Side-chain replacements in a minibinder against an ASCH domain-containing protein

The target was an ASCH domain-containing protein from Alphaproteobacteria.

Target sequence: MVAYSFKSQFEEPIVAREKRQTVRGFRKRHAYPGEPIQLYVGMRTRKCRKILTPDPICVDLRHVLISFDPTSINIIAAIEVDGRALGFSETHEFALRDGFGPNDPEAVRRMGQFWLKNHGSETFAGVVIRWKDV

Starting minibinder, 70 residues: SPDEAALRAFAAKVKRANLSINEAIRASWRFLLRNGFRILALEEGPDRLTFEVRSPSGKRYRLRVRVRRR

Computed backbone of the complex, before any changes:
């Protein structure tokens, strides 16, 4: 059983089914398509709580590379999924699925700001995990 | 093995190209995925990258590529 922890700001978007994916670094085990995943706020704290019940199902696990230019308008220079660079609108939809919408034309910039604050501007290499309701 | 030979040839190509760390990450990422490898881990060092990968046949390999010092 694979679990992912989220900052509290993402709980509401996840409940609303606006956030349907997460980008993570490499670890021993990620969820594979068909496996249930557990989504928590504050995992490994006394305030830990599950976000969705029943556990959603992983539908996608892809390699992702995110490049940054902190001086650009969108901060994110490129997103590559499974070795293919995303176009402009695909990058926007990626940000929306990652919980930086809804209805925000600056979703990519908001995702970039979040990444700079939390991870810095070095190229990020990892995976994206997408889920759906049971 | 053909997979090991392909990885060695790629590493030699990157070494000759004297790539920055970001250029090397992108080149290695594209090479590995286009050739059917799954990337399991990436360790960044001051003068090299180490990828842990699984080949299409299921075997694990380490790909080490040199990068231009930061």
């Amino acid at each position: 059983m694979v679990a992912y922890s989220f900052k509290s700001q993402f709980e509401e978007p996840i409940v609303a089914r606006e956030k349907r994916q997460t980008v993570r670094g490499f670890r021993k085990r990620h969820a594979y398509p068909g496996e249930p995943i557990q989504l928590y706020v504050g995992m490994r704290t006394r305030k830990c709580r599950k976000i969705l019940t029943p556990d959603p199902i992983c539908v996608d696990l892809r390699h992702v590379l995110i490049s940054f230019d902190p001086t650009s308008i969108n901060i994110i220079a490129a997103i590559e999924v499974d070795g293919r660079a995303l176009g402009f609108s695909e990058t926007h939809e990626f940000a929306l699925r990652d919980g930086f919408g809804p209805n925000d034309p600056e979703a990519v910039r908001r995702m970039g700001q979040f990444w700079l604050k939390n991870h810095g501007s070095e190229t990020f290499a990892g995976v994206v995990i997408r889920w759906k309701d049971v | 093995s053909p997979d090991e030979a392909a990885l060695r040839a790629f590493a030699a190509k990157v070494k000759r190209a004297n790539l920055s760390i970001n250029e090397a990450i992108r080149a290695s990422w594209r090479f590995l995925l286009r050739n059917g490898f799954r990337i399991l881990a990436l360790e960044e060092g001051p003068d090299r990258l180490t990828f842990e990968v699984r080949s299409p046949s299921g075997k694990r390999y380490r790909l080490r590529v040199r990068v231009r010092r930061r």

All structures and binding outcomes described here were computed, and none was measured.

Mutant 1. The starting design served as the template, and the replacement was leucine 33 to arginine, in the binder's second helix. The leucine lay against His63 and Asp82 of the target. According to the prediction, the mutant bound less well than the template, and it could not be placed on the target with confidence. Although an acid was nearby, the site probably suited a compact hydrophobic group better than a long, charged one.

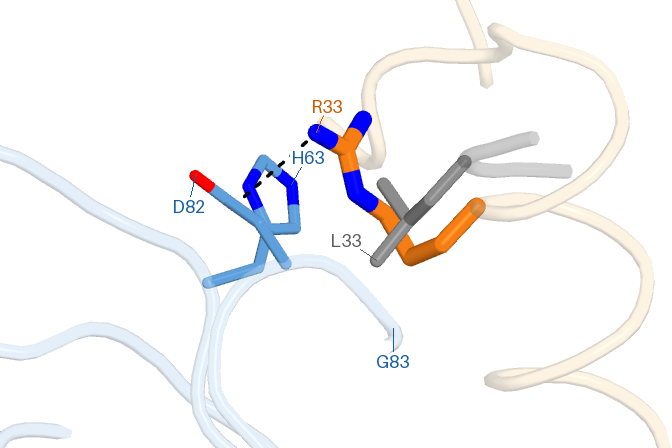
Leucine 33 to arginine near target His63, Asp82 and Gly83, with the old side chain in gray, the new one in orange and target residues in blue. Each close-up shows one of several predicted models, with close polar atoms joined by dashes; the discussion ignores those that don't recur across predictions.

Mutant 2. Leucine 40 to tyrosine changed a residue in the binder's first strand that only grazed the target's Phe26. With this replacement, predicted binding went up. The tyrosine brushed both Phe26 and Tyr32 of the target, and the binder's Leu33 gained a contact with target Gly83. The larger ring may have reached further across these aromatic loop residues, though its contacts were light. This mutant became the template.

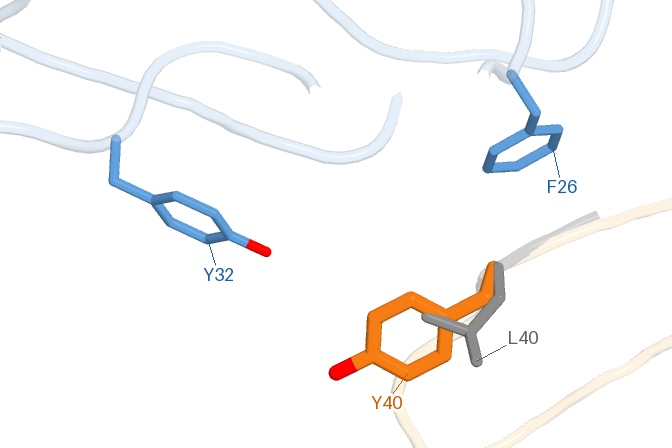
Leucine 40 to tyrosine, with target Phe26 and Tyr32.

Mutant 3. Arginine 30 to lysine altered a residue of the second helix that formed a salt bridge with the target's Glu80. Once the binder carried the lysine, its computed affinity fell. Lys30 found no stable partner on the target. The charge was conserved, but the shorter side chain apparently gave up the bridge and supplied nothing in its place.

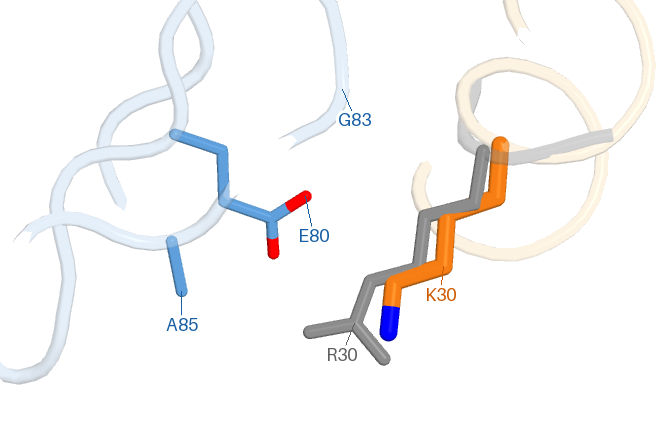
Arginine 30 to lysine, with target Glu80, Gly83 and Ala85.

Mutant 4. One helical turn earlier came arginine 26 to leucine. This arginine rested on the target's Leu65, hydrogen-bonded to its Ser67 and paired with its Glu80. When leucine was introduced, the modelled complex was much weaker, with no reliable binding mode. Leucine could stand in for the aliphatic stem of arginine, but the polar interactions at the tip were probably too valuable to lose.

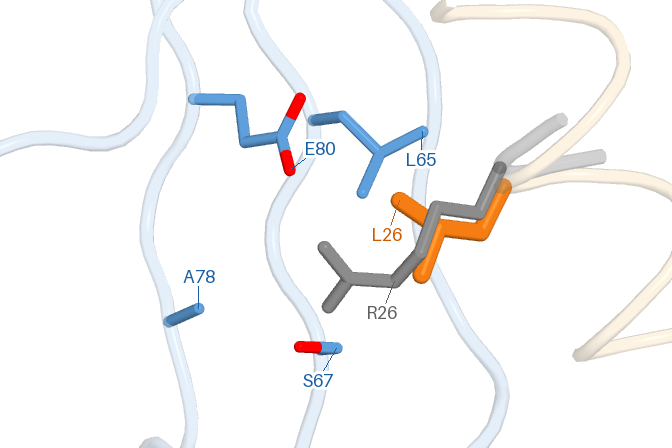
Arginine 26 to leucine, with target Leu65, Ser67 and Glu80.

Mutant 5. Isoleucine 39 to glutamate lay in the first strand, where the isoleucine touched the target's Phe26 and His63 and made a backbone hydrogen bond to that histidine. The prediction had this mutant binding far worse than the template, and its placement was uncertain. A carboxylate between the two rings would presumably have shed water without adequate compensation.

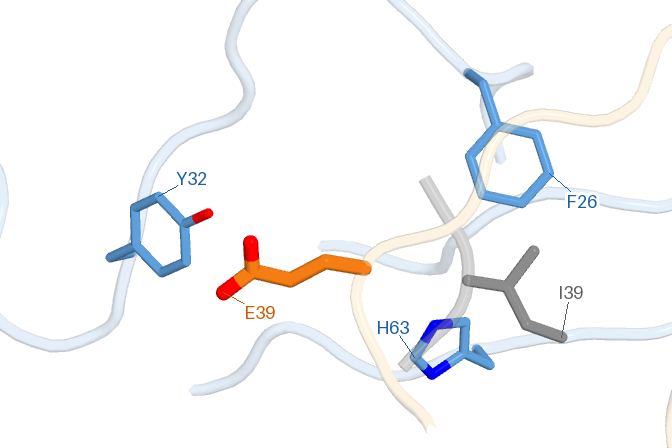
Isoleucine 39 to glutamate, laid onto the template's pose, with target Phe26, Tyr32 and His63.

Mutant 6. Isoleucine 25 to valine removed one carbon from a residue of the second helix in light contact with the target's Leu65 and Thr123. Predicted binding went down. Valine still skimmed the same two residues, so the contacts offered no clear explanation, although a less complete fit was plausible.

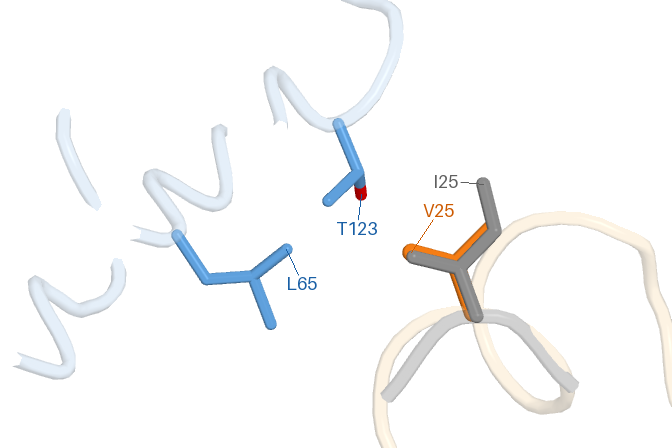
Isoleucine 25 to valine, with target Leu65 and Thr123.

Mutant 7. Leucine 33 to asparagine returned to a side chain that now sat against His63, Asp82 and Gly83 of the target. With asparagine there, the expected affinity dropped, and no trustworthy complex emerged. The amide was not far from leucine in shape, which suggested that hydrophobic character mattered here as well as size.

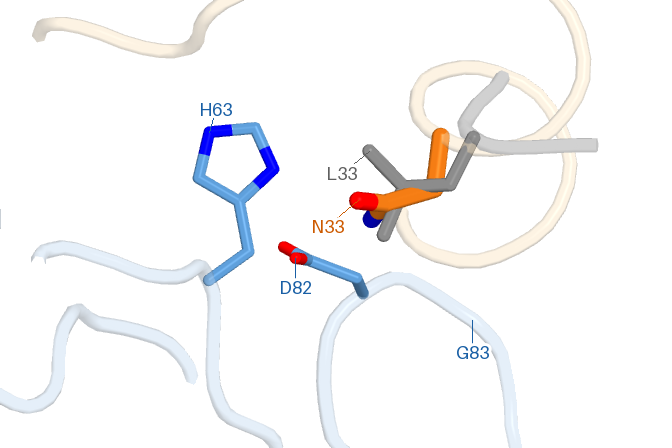
Leucine 33 to asparagine, with target His63, Asp82 and Gly83.

Mutant 8. Isoleucine 39 to tyrosine put an aromatic ring on the strand residue that met the target's Phe26 and His63. The predicted complex was much weaker, and the binder had no well-defined position. Together with the glutamate result, this pointed to a snug, nonpolar site with little tolerance for either charge or bulk.

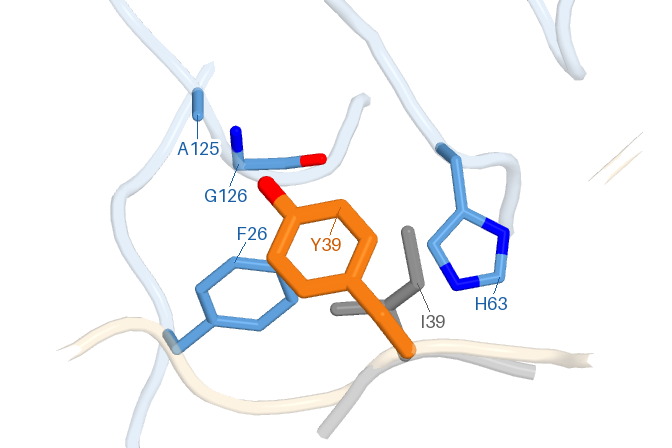
Isoleucine 39 to tyrosine, laid onto the template's pose, with target Phe26, His63 and Ala125.

Mutant 9. Isoleucine 25 to proline changed the helical residue that lightly touched the target's Leu65 and Thr123. By the prediction, the mutant bound far less well than the template and had no convincing orientation. Proline lacks the amide hydrogen needed for helical hydrogen bonding, so it probably distorted the helix that presented much of the binding surface.

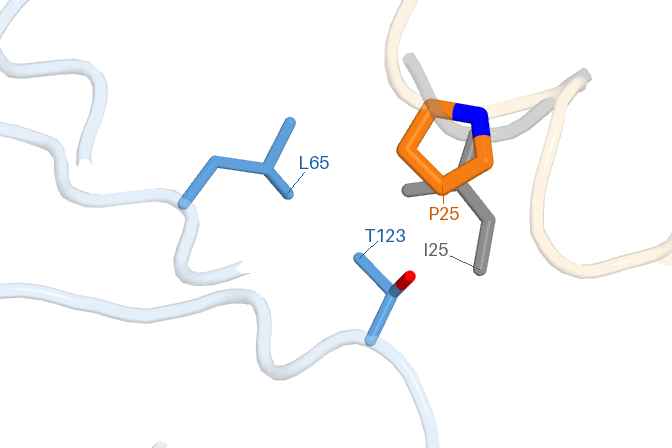
Isoleucine 25 to proline, laid onto the template's pose, with target Leu65 and Thr123.

Mutant 10. Leucine 42 to valine shortened a residue of the first strand that made glancing contact with the target's Phe26 and Ala125. Computed binding declined. Valine kept a light touch on Phe26 but no longer reached Ala125. Strands generally accommodate valine well, so the lost reach was the likelier cause.

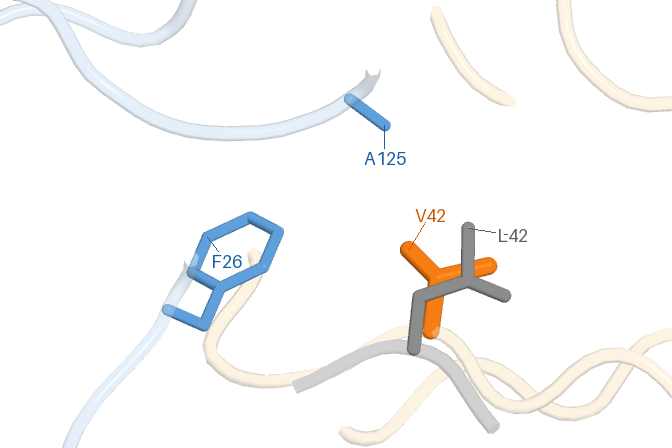
Leucine 42 to valine, with target Phe26 and Ala125.

Mutant 11. Arginine 30 to leucine removed the charge from a residue still paired with the target's Glu80. With leucine in place, predicted affinity rose greatly. Leu30 settled against target Gly83, and further up the helix the binder's Ile21 met target Glu122 while its Asn22 packed against target Thr123 and hydrogen-bonded to that residue's backbone. The binder's Trp29 let go of target Phe26 and Ala125, and its Leu33 of target Gly83. The helix seemed to have reseated itself. Lysine had merely lost the salt bridge, whereas leucine apparently traded it for nonpolar packing and a better overall fit. This mutant became the template.

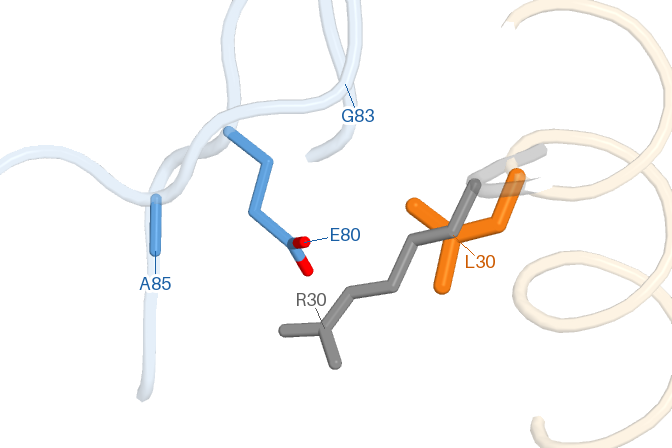
Arginine 30 to leucine, with target Glu80, Gly83 and Ala85.

Mutant 12. Leucine 42 to valine was tried on the new template, in which the leucine packed properly against the target's Phe26. When valine was introduced, the modelled complex was far weaker and could not be confidently positioned. The penalty exceeded that in mutant 10, perhaps because the reseated binder leaned more heavily on this contact.

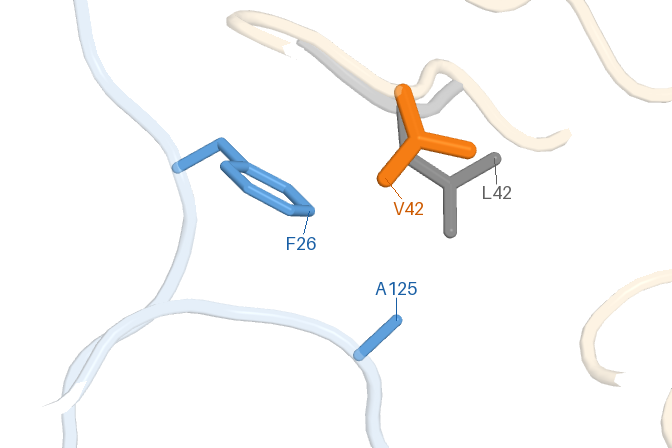
Leucine 42 to valine in the Leu30 background, with target Phe26 and Ala125.

Mutant 13. Glutamate 44 to lysine reversed a charge in the first strand, where the glutamate lay close to another acid, the target's Glu122. According to the prediction, the mutant bound better than the template. Lys44 lay along Glu122 and formed a salt bridge with it, although the binder's Ile25 lost its own contact with that residue. Turning a repulsion into an attraction was the likely benefit. This mutant became the template.

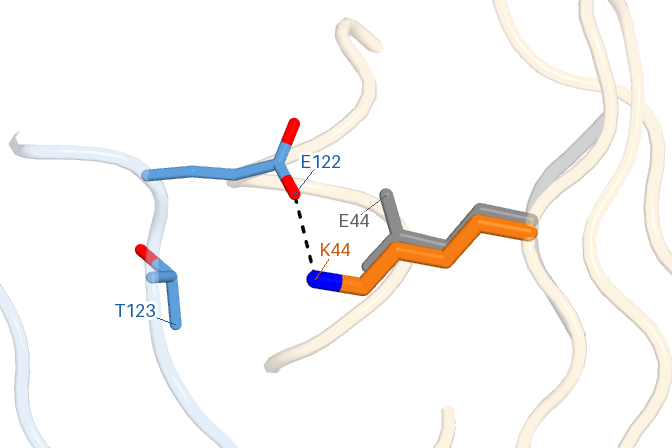
Glutamate 44 to lysine, with target Glu122 and Thr123.

Mutant 14. Arginine 54 to glutamate reversed a charge in the second strand, at a residue with no persistent target contact. Predicted binding stayed about where it was. The glutamate also stood clear of the target, while the binder's Tyr40 picked up target Lys28 and its Leu30 lost target Gly83. Charge seemed to matter little this far from the interface, and the template kept its arginine.

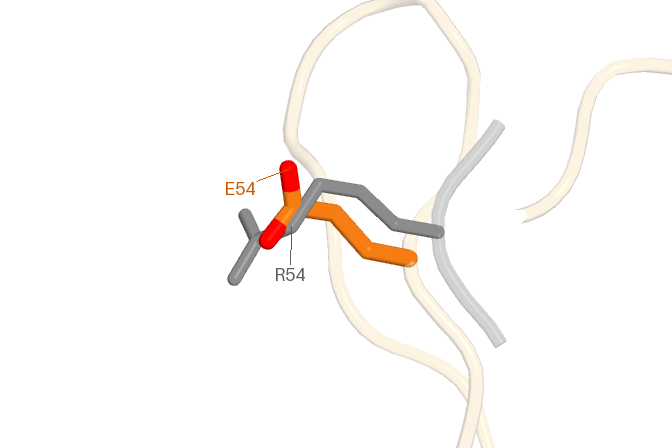
Arginine 54 to glutamate, with no target residue close enough to be drawn.

Mutant 15. Leucine 33 to tyrosine enlarged the side chain resting on the target's His63 and Asp82. With tyrosine there, computed affinity fell steeply. The new residue touched target Asp82 and Gly83 and hydrogen-bonded to the Asp82 backbone. However, the binder's Ile39 lost both its packing and its backbone hydrogen bond with target His63, and its Leu42 came off target Phe26. The ring probably levered the first strand away, costing more than the new bond returned.

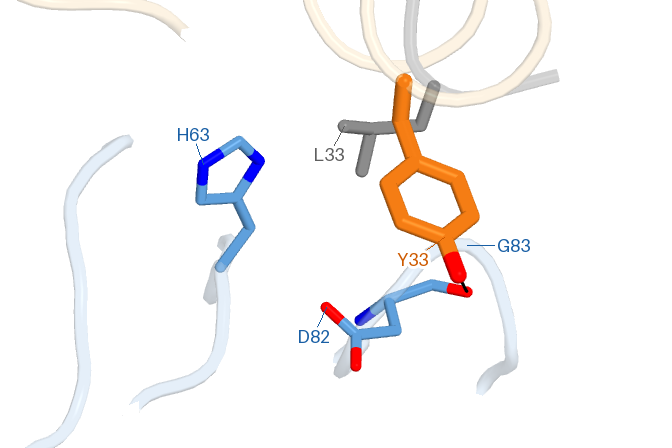
Leucine 33 to tyrosine, with target His63, Asp82 and Gly83.

Mutant 16. Isoleucine 21 to glutamate changed a residue early in the second helix that leaned on the target's Glu122. The predicted complex was much weaker, without a dependable binding mode. The replacement removed a hydrophobic contact and probably recreated the kind of repulsion between acids that Lys44 had relieved.

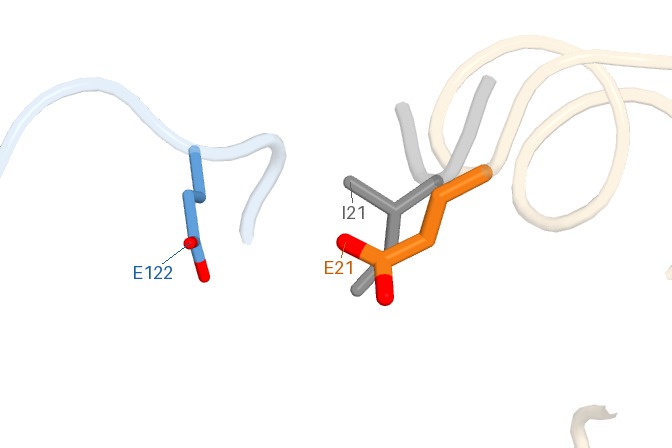
Isoleucine 21 to glutamate, with target Glu122.

Mutant 17. Isoleucine 25 to phenylalanine added bulk to a residue now packed against the target's Thr123. The prediction had the mutant binding far worse than the template. Phe25 lay on target Leu65 instead, and the binder's Trp29 regained target Phe26 and Ala125. Meanwhile the binder's Ile21 and Asn22 both left target Glu122, and Asn22 lost its hydrogen bond to the backbone of target Thr123. The ring seemed to undo much of the reseating seen with Leu30. Since valine had also fared worse, isoleucine looked well sized for the space.

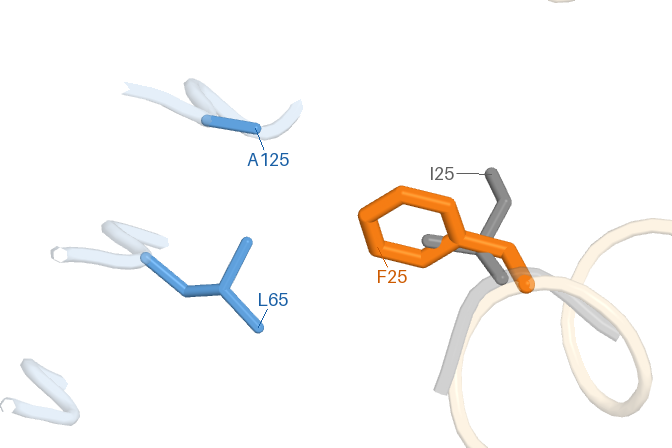
Isoleucine 25 to phenylalanine, with the template laid onto the new pose, near target Leu65 and Ala125.

Mutant 18. Arginine 26 to asparagine shortened the side chain that lay across the target's Leu65 and paired with its Glu80. Predicted binding went down sharply, and no secure placement was found. With neither leucine nor asparagine able to substitute, the position appeared to need length and positive charge together.

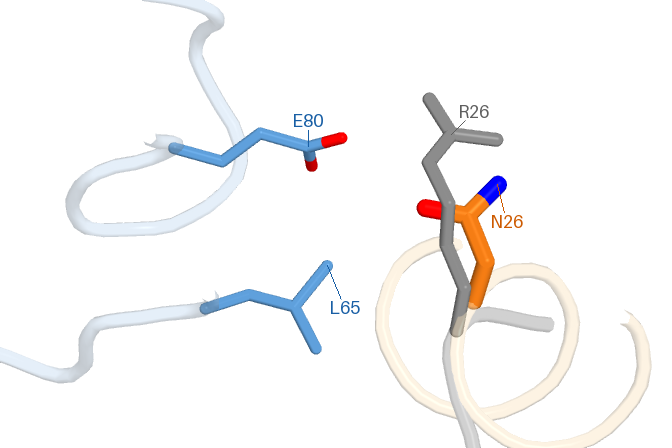
Arginine 26 to asparagine, with target Leu65 and Glu80.

Mutant 19. Tryptophan 29 to serine removed a large ring from the second helix that touched the target's His63, Val64, Leu65, Glu80, Val81 and Gly83. Once the binder carried serine, its predicted affinity rose. Ser29 hydrogen-bonded to target His63, and the binder's Ile25, Leu30 and Tyr40 gained contacts with target Glu122, Leu65 and Lys28, respectively. Lost were the contacts of binder Asn22 with target Glu122 and binder Leu30 with target Gly83, along with the backbone hydrogen bond from binder Ile39 to target His63. Despite its broad footprint, the tryptophan may have kept its neighbours from settling against the target. The serine was retained.

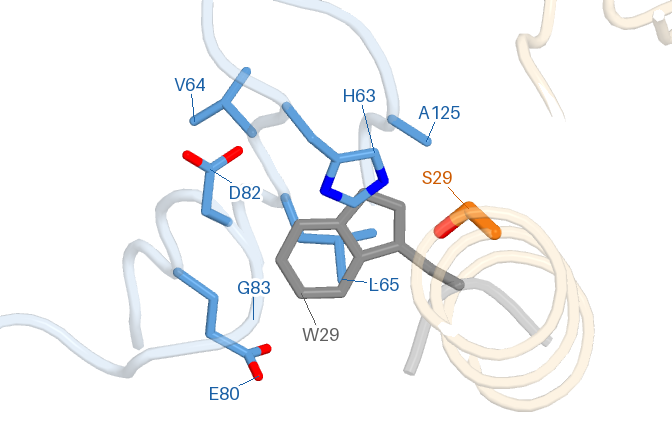
Tryptophan 29 to serine, with target residues including His63, Leu65, Glu80 and Gly83.

Mutant 19 was the best design overall, combining leucine 40 to tyrosine, arginine 30 to leucine, glutamate 44 to lysine and tryptophan 29 to serine. It was predicted to bind far better than the starting design, and its interface was modelled with confidence.

Final sequence: SPDEAALRAFAAKVKRANLSINEAIRASSLFLLRNGFRIYALEKGPDRLTFEVRSPSGKRYRLRVRVRRR

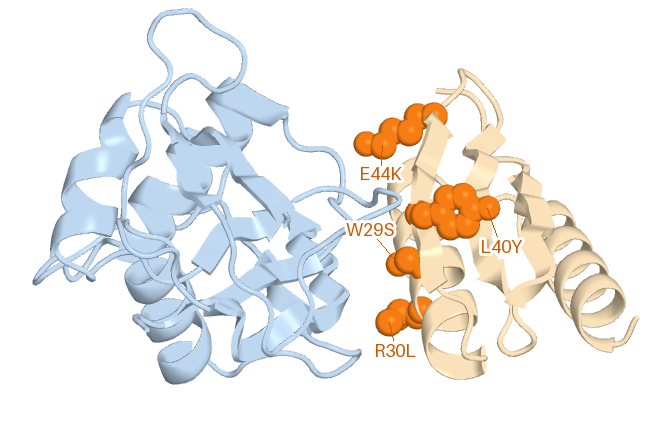
The final complex, with the target in pale blue, the binder in pale orange and the side chains that differ from the start as orange spheres.

The predictions favored a binder that laid its second helix across the target's His63, Leu65 and Glu80. Binder position 26 called for arginine, reaching over Leu65 to Glu80, while positions 30 and 33 did best with leucine, against target Leu65 and against target His63 and Asp82, respectively. At position 29, a small hydrogen-bonding side chain facing target His63 was preferred to tryptophan, at least with the other replacements in place.

Around the target's Glu122 and Thr123, the models favored isoleucine at binder positions 21 and 25 and lysine at 44. The binder's Asn22 added a hydrogen bond to the Thr123 backbone and its Arg70 a salt bridge to Glu122, though neither was varied. Along the first strand, the preferred residues were isoleucine at 39 against target Phe26, tyrosine at 40 against target Lys28, and leucine rather than valine at 42, with the binder's Arg38 hydrogen-bonding to target Tyr32.

The predictions disfavored acids near the target's Glu122, proline within the binding helix, aromatic bulk at binder positions 25, 33 and 39, charged or polar replacements at 33 and 39, and the loss of Arg26.